Interviewer: What is the target, and where is the site?

Designer: It is DndE, a bacterial DNA sulfur modification protein. Our two-helix minibinder faces a mostly helical surface of hydrophobic and charged residues. All structures and binding effects here are computed, not measured.

Interviewer: The target sequence is: MSELTLQRIPFTTEADNRLRLLKSRTGITPNILCRLGFCLSLEEVGVPELLPEDYKQGREINRYTLLGKDDLIYVSLLLVRLQRDNISLDKVNDMFLAHVHRGIELLSARVKNVSNVGTLCQLTVLI

The starting binder, our first baseline, is: NETPEQIKAYAAKLSKVISARIVEYETRKNALLNSDTAMEHRDEIIELFMDILALHYMKKVRR

In silico complex, binder last:
């Protein structure tokens, strides 16, 4: 299985700012927010844009902290999405970052006026 | 290095793993919610809820 080799996950300053705002509003840690956003991105139509080569970096989050106990499940689903998108599995690192960042944007768009975890859960309760 | 065919076979196995993990997380979430210490476990309850939601999405995306 092609393997995600990133040990620390970098975020653009824009993504970092959005995560800070979301955490401030919800009390939910960035790692959890990123997991939900990542899944939203894997479900979203279309291939996310790659990060620009010259992006300005904000925070980094350790891979284990970001993905938690289900690390290999998240990576496996990314590989399945790449296959469905006809994208080379060699691009797993680049596509992981793209989906994480699009996920933050998608989550931010779904969340407005969120002031606590209960509201965020209500906004994400589906199916 | 895995091939697309290997990834497809792995994806077929993922559904069973995901379903089992959903049951495990639902059980733990409900136990924490029903405890006298639910507020002290707020972050874990939220993480479990979000991971359960993510696992449900993962079952849909796997196709």
């Amino acid at each position: 299985m092609s393997e995600l080799t990133l040990q620390r996950i970098p975020f653009t300053t824009e993504a970092d700012n959005r995560l800070r705002l979301l955490k401030s509003r919800t009390g939910i840690t960035p790692n959890i927010l990123c997991r939900l956003g990542f899944c939203l991105s894997l479900e979203e139509v279309g291939v996310p844009e790659l990060l620009p080569e010259d992006y300005k970096q904000g925070r980094e989050i350790n891979r284990y902290t970001l993905l938690g106990k289900d690390d290999l499940i998240y990576v496996s689903l990314l590989l399945v999405r790449l296959q469905r998108d006809n994208i080379s599995l060699d691009k797993v690192n680049d596509m992981f970052l793209a989906h994480v960042h699009r996920g933050i944007e998608l989550l931010s768009a779904r969340v407005k006026n969120v002031s606590n975890v209960g509201t965020l859960c209500q906004l994400t309760v589906l199916i | 290095n895995e091939t697309p065919e290997q990834i497809k076979a792995y994806a077929a196995k993922l559904s069973k793993v995901i379903s089992a993990r959903i049951v495990e997380y639902e059980t733990r979430k409900n136990a924490l919610l029903n405890s006298d210490t639910a507020m002290e476990h707020r972050d874990e309850i939220i993480e479990l809820f979000m991971d359960i939601l993510a696992l449900h999405y993962m079952k849909k995306v796997r196709r």

Binder loop residue E2 hydrogen-bonds to the backbone of target S2. Would the substitution E2Y help or hurt?

Designer: Neither, really, in the prediction, so the baseline stays. Tyrosine trades that bond for packing against target Q83, apparently an even exchange.

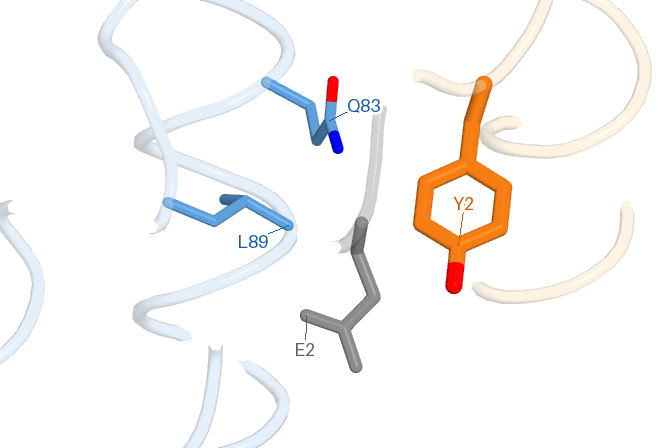
E2Y near target Q83 and L89, with the old side chain gray, the new one orange and target residues blue. These views use one predicted model apiece and draw its polar contacts as dashes; the discussion ignores those that don't recur across predictions.

Interviewer: Assuming E2M were built, replacing that same glutamate, would it beat the baseline?

Designer: Most likely, yes, by prediction, and it becomes the baseline. Methionine also rests against target Q83, so that contact doesn't explain its advantage over tyrosine.

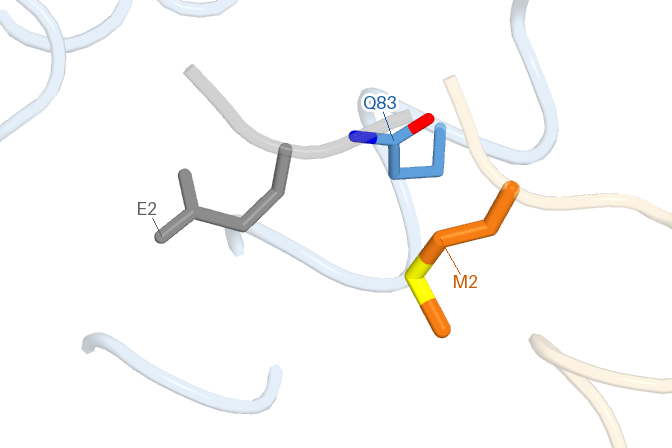
E2M near target Q83.

Interviewer: Binder A11, in helix 1, just grazes target R84. Summarise the consequence of A11D.

Designer: Enhanced predicted binding, and it carries forward. Aspartate forms a salt bridge with that arginine, which probably outweighs the loss of the binder tail's backbone hydrogen bonds to it.

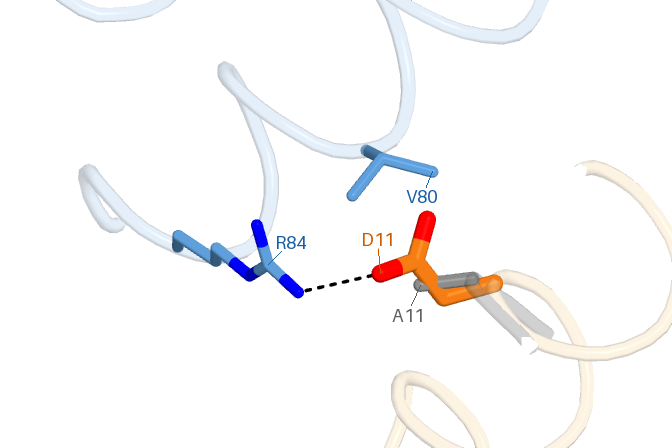
A11D near target V80 and R84.

Interviewer: Binder K8, in helix 1, has no stable contact, while the tail's R62 lies against target L77, near R84. Would K8D+R62L be a step backward?

Designer: No, a predicted step forward, and both stay. Leucine keeps the L77 contact, while aspartate finds no lasting partner. Less positive charge near target R84 may help, though neither substitution is tested alone.

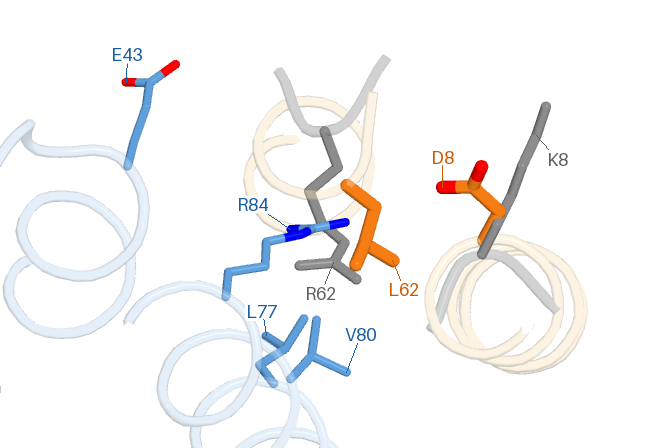
K8D+R62L with target E43, L77, V80 and R84.

Interviewer: In helix 1, binder L14 touches target S76 and L77, and binder R21 salt-bridges target D70. In helix 2, M58 nestles among target C39, I73, Y74 and L77. Does L14T+R21H+M58L improve binding, or is it a liability?

Designer: It's a severe predicted liability, and is dropped. No reliable bound arrangement emerges, so I can only suspect lost packing and charge pairing.

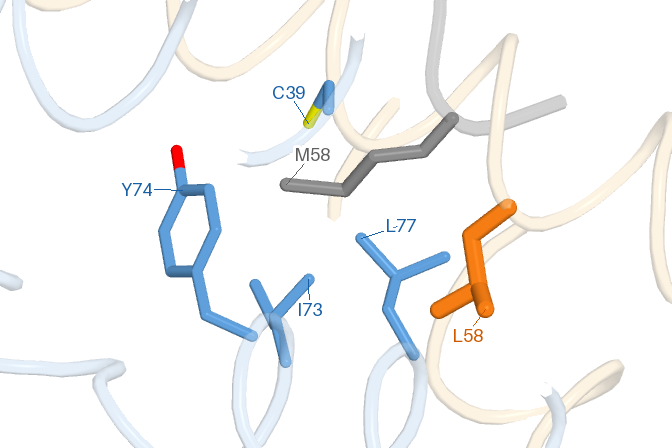
M58L with target C39, I73, Y74 and L77.

Interviewer: Binder R21 pairs with target D70, and helix 2's K60 with target E43. Should R21T+K60Y be avoided?

Designer: Yes, predicted binding drops sharply. Threonine hardly reaches target D70, while tyrosine packs against and hydrogen-bonds to target E43. Giving up two salt bridges is the likely cost, and the baseline stands.

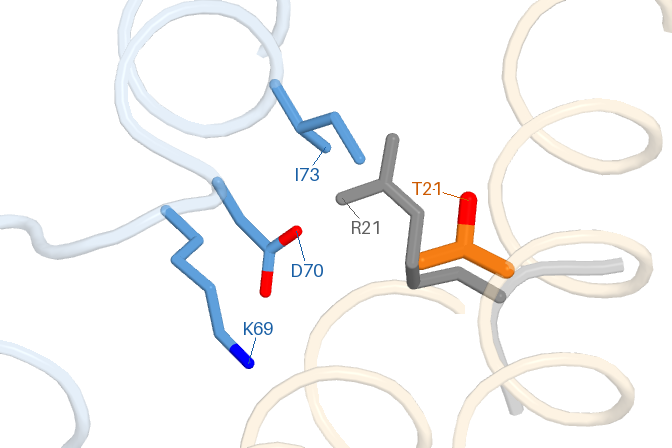
R21T with target K69, D70 and I73.

Interviewer: Helix 1's I7 touches target R84. Helix 2's Y57 covers target C39, L40 and E43, hydrogen-bonding to the last. Would I7V+Y57S help or hurt?

Designer: Help, according to the prediction, and both join the baseline. Valine meets target Q83, and serine only skims the tyrosine's former partners. Binder V61 and L62 gain contacts, so smaller side chains may let that end settle closer.

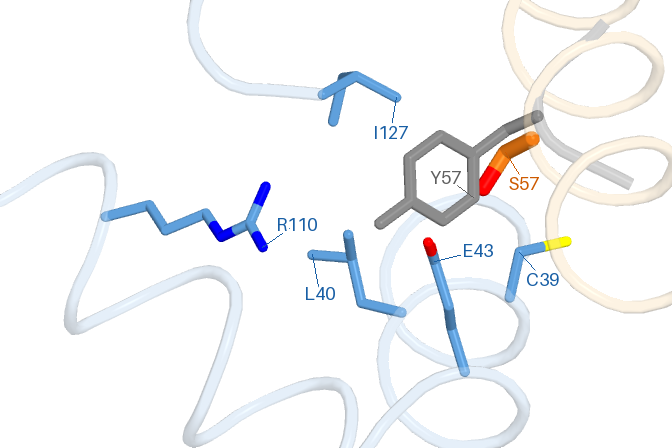
Y57S with target C39, L40, E43, R110 and I127.

Interviewer: Helix 2's M50 contacts target I28, I32, L36 and L123. Binder D51 pairs with target R35 but sits near target D70, the partner of binder R21. Would R21G+M50V+D51V, if built, beat the baseline?

Designer: Probably not; it is predicted to fall far short. The binder shifts, with V50 against target R35, L36 and Y74, and V51 against target D70 and Y74. Two salt bridges vanish, and glycine may also weaken the helix.

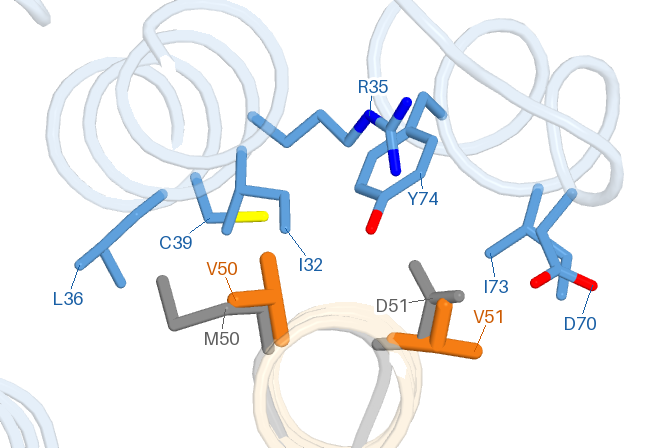
M50V+D51V with target I32, R35, L36, D70 and Y74.

Interviewer: Helix 1's V17 touches target I73, and helix 2's A54 brushes target L36, C39 and Y74. Summarise the effect of V17L+A54D.

Designer: Greatly reduced predicted binding, so neither stays. Leucine keeps the I73 contact. Aspartate pairs with target R35, but binder E47 loses its own bridge there. A charge may be poorly tolerated among those hydrophobic neighbours.

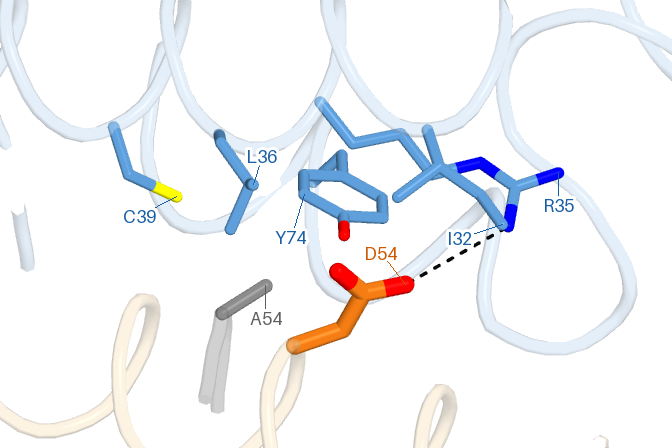
A54D with target I32, R35, L36, C39 and Y74.

Interviewer: Helix 1's Y10 and I18 touch target V80 and I73 respectively, and the binder's terminal R63 grazes target R84. Would Y10L+I18V+R63T be a step backward?

Designer: No, a computed step forward, giving a new baseline. Leucine contacts target S76 and V80, while the other two make only glancing contact. Binder N1 gains hydrogen bonds to target Q83 and L89. Helix 1 may sit better, but the credit belongs to the set.

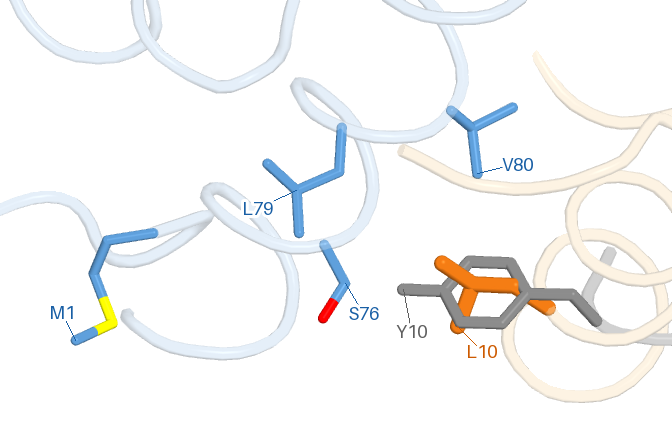
Y10L with target M1, S76, L79 and V80.

Interviewer: Binder S57 now hydrogen-bonds to target E43. Is S57T an improvement or a liability?

Designer: Neither; it's predicted to be neutral, so serine stays. Threonine packs against target C39 and L40, perhaps offsetting the lost bond.

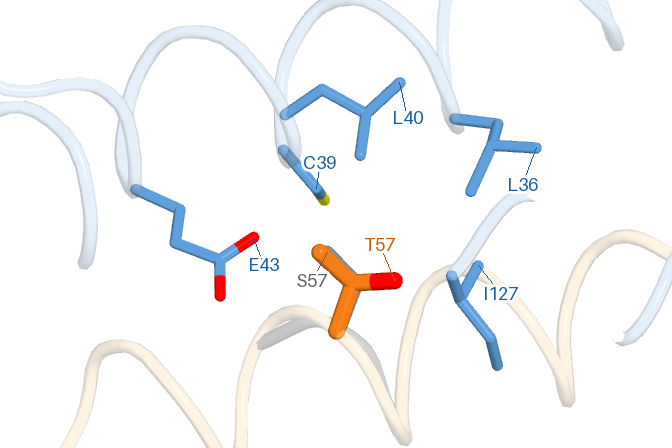
S57T with target L36, C39, L40, E43 and I127.

Interviewer: Helix 2's I46 leans on target L120. Should I46V be avoided?

Designer: Not necessarily; modelled binding is similar, probably because valine keeps that contact. The baseline retains isoleucine.

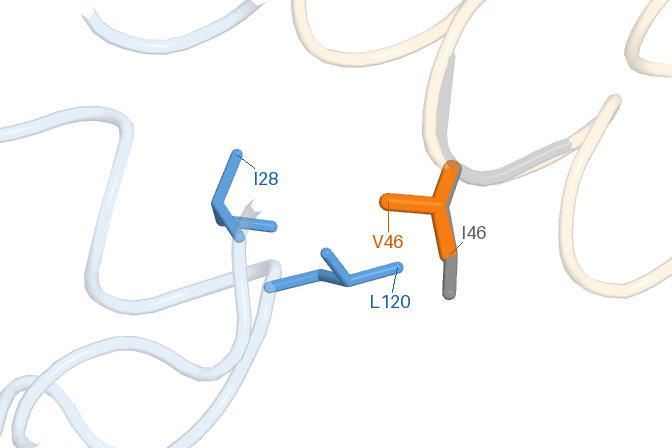
I46V with target I28 and L120.

Interviewer: Binder M50 touches target I28 and I32, binder A54 skims target R35, L36, C39 and Y74, and binder M58 sits among target C39, I73, Y74 and L77. Would M50W+A54D+M58Y help or hurt?

Designer: Hurt, badly, in the prediction. There is no trustworthy complex to read contacts from, but two bulky rings and a charge plausibly overload this largely hydrophobic surface.

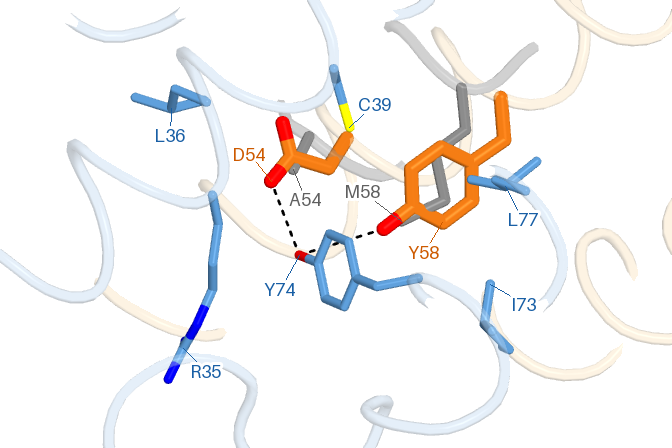
A54D+M58Y with target R35, L36, C39, I73, Y74 and L77.

Interviewer: Helix 2's F49 lies across target L120, L123 and T124. Assuming F49A were built, would it beat the baseline?

Designer: Probably not; they're expected to be even, and phenylalanine stays. Alanine scarcely reaches target L120, but binder M50 picks up that contact, possibly compensating.

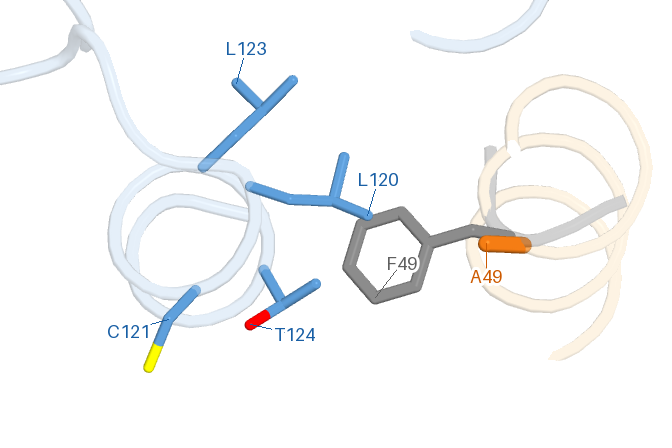
F49A with target L120, C121, L123 and T124.

Interviewer: Binder M58 contacts target C39, I73, Y74 and L77, and binder V61, a turn along, meets target L42, E43 and L77. Summarise the consequence of M58Y+V61I.

Designer: Much weaker predicted binding, so it is set aside. Tyrosine retains only target L77, and isoleucine only target E43. The larger side chains seem not to fit, though either could be responsible.

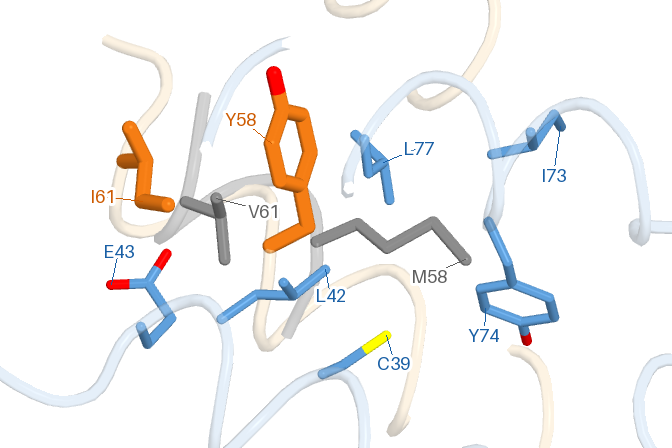
M58Y+V61I with target C39, L42, E43, I73, Y74 and L77.

Interviewer: Binder V7 touches target V80, Q83 and R84, binder L10 touches target S76 and V80, and helix 2's H56 grazes target I127. Would V7D+L10Y+H56F be a step backward?

Designer: Yes, modelled binding worsens greatly. Aspartate only brushes target Q83, tyrosine keeps just target V80, and phenylalanine finds no stable partner. Binder N1 loses its hydrogen bonds too, suggesting that this end loosens.

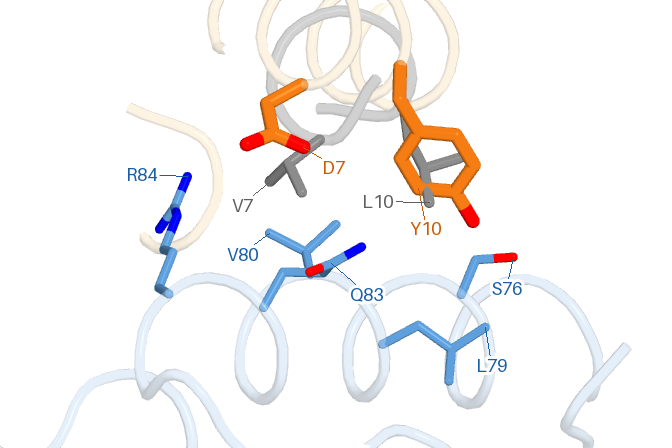
V7D+L10Y with target S76, L79, V80, Q83 and R84.

Interviewer: Take that same valine, against target V80, Q83 and R84. Does V7L improve binding, or is it a liability?

Designer: Neither, by prediction, so valine stays. Leucine holds target V80 and Q83, which apparently suffices even though binder D8 loses the salt bridge it now makes with target R84.

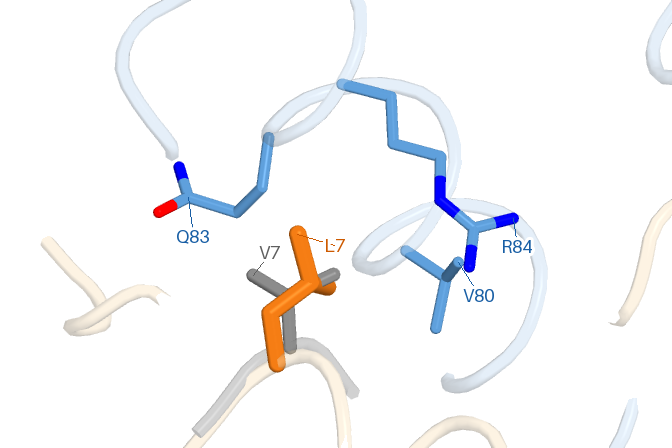
V7L with target V80, Q83 and R84.

Interviewer: Binder N1 hydrogen-bonds to target Q83 and the backbone of target L89. Should N1S be avoided?

Designer: Not necessarily; it's computed to be neutral, and the baseline stands. Serine barely reaches either partner, so those terminal bonds probably contribute little.

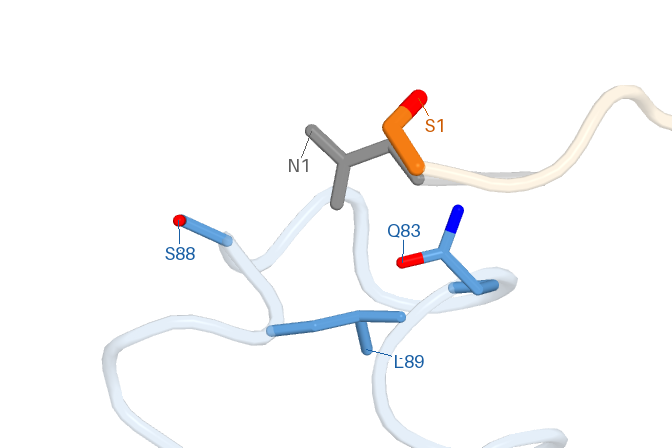
N1S with target Q83, S88 and L89.

Interviewer: Which variant ranks best overall?

Designer: The one carrying E2M+I7V+K8D+Y10L+A11D+I18V+Y57S+R62L+R63T. Its modelled interface is confident, and it is predicted to bind far better than the start.

Its sequence is: NMTPEQVDALDAKLSKVVSARIVEYETRKNALLNSDTAMEHRDEIIELFMDILALHSMKKVLT

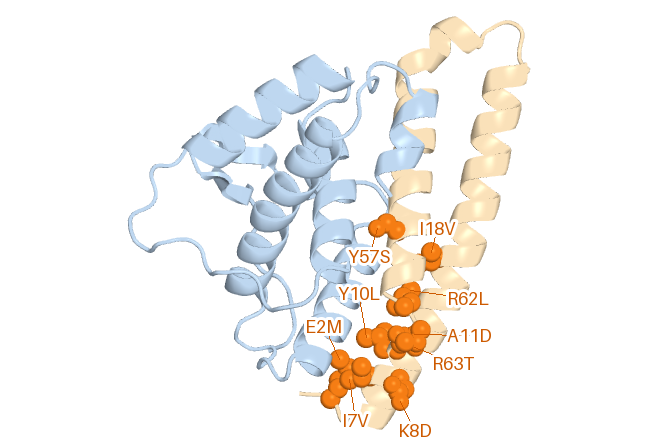
The final complex, target pale blue and binder pale orange, with side chains that differ from the start as orange spheres.

Interviewer: What does this target want from a binder?

Designer: The predictions favor hydrophobic packing bordered by matched charges. Binder L14, M58 and V61 gather around target L77, while aliphatic side chains at binder positions 7 and 10 cover target V80. Target R84 favors a nearby acid, most clearly binder D11. Binder R21 pairs with target D70, and binder E47 and D51 with target R35.

On the binder, methionine suits position 2, and a small hydroxyl side chain suffices at 57. Positions 1, 46 and 49 tolerate smaller residues.

The predictions disfavor variants that replace binder R21, M50 or M58, or put aspartate at 7 or 54, although each of those warnings comes from combined substitutions.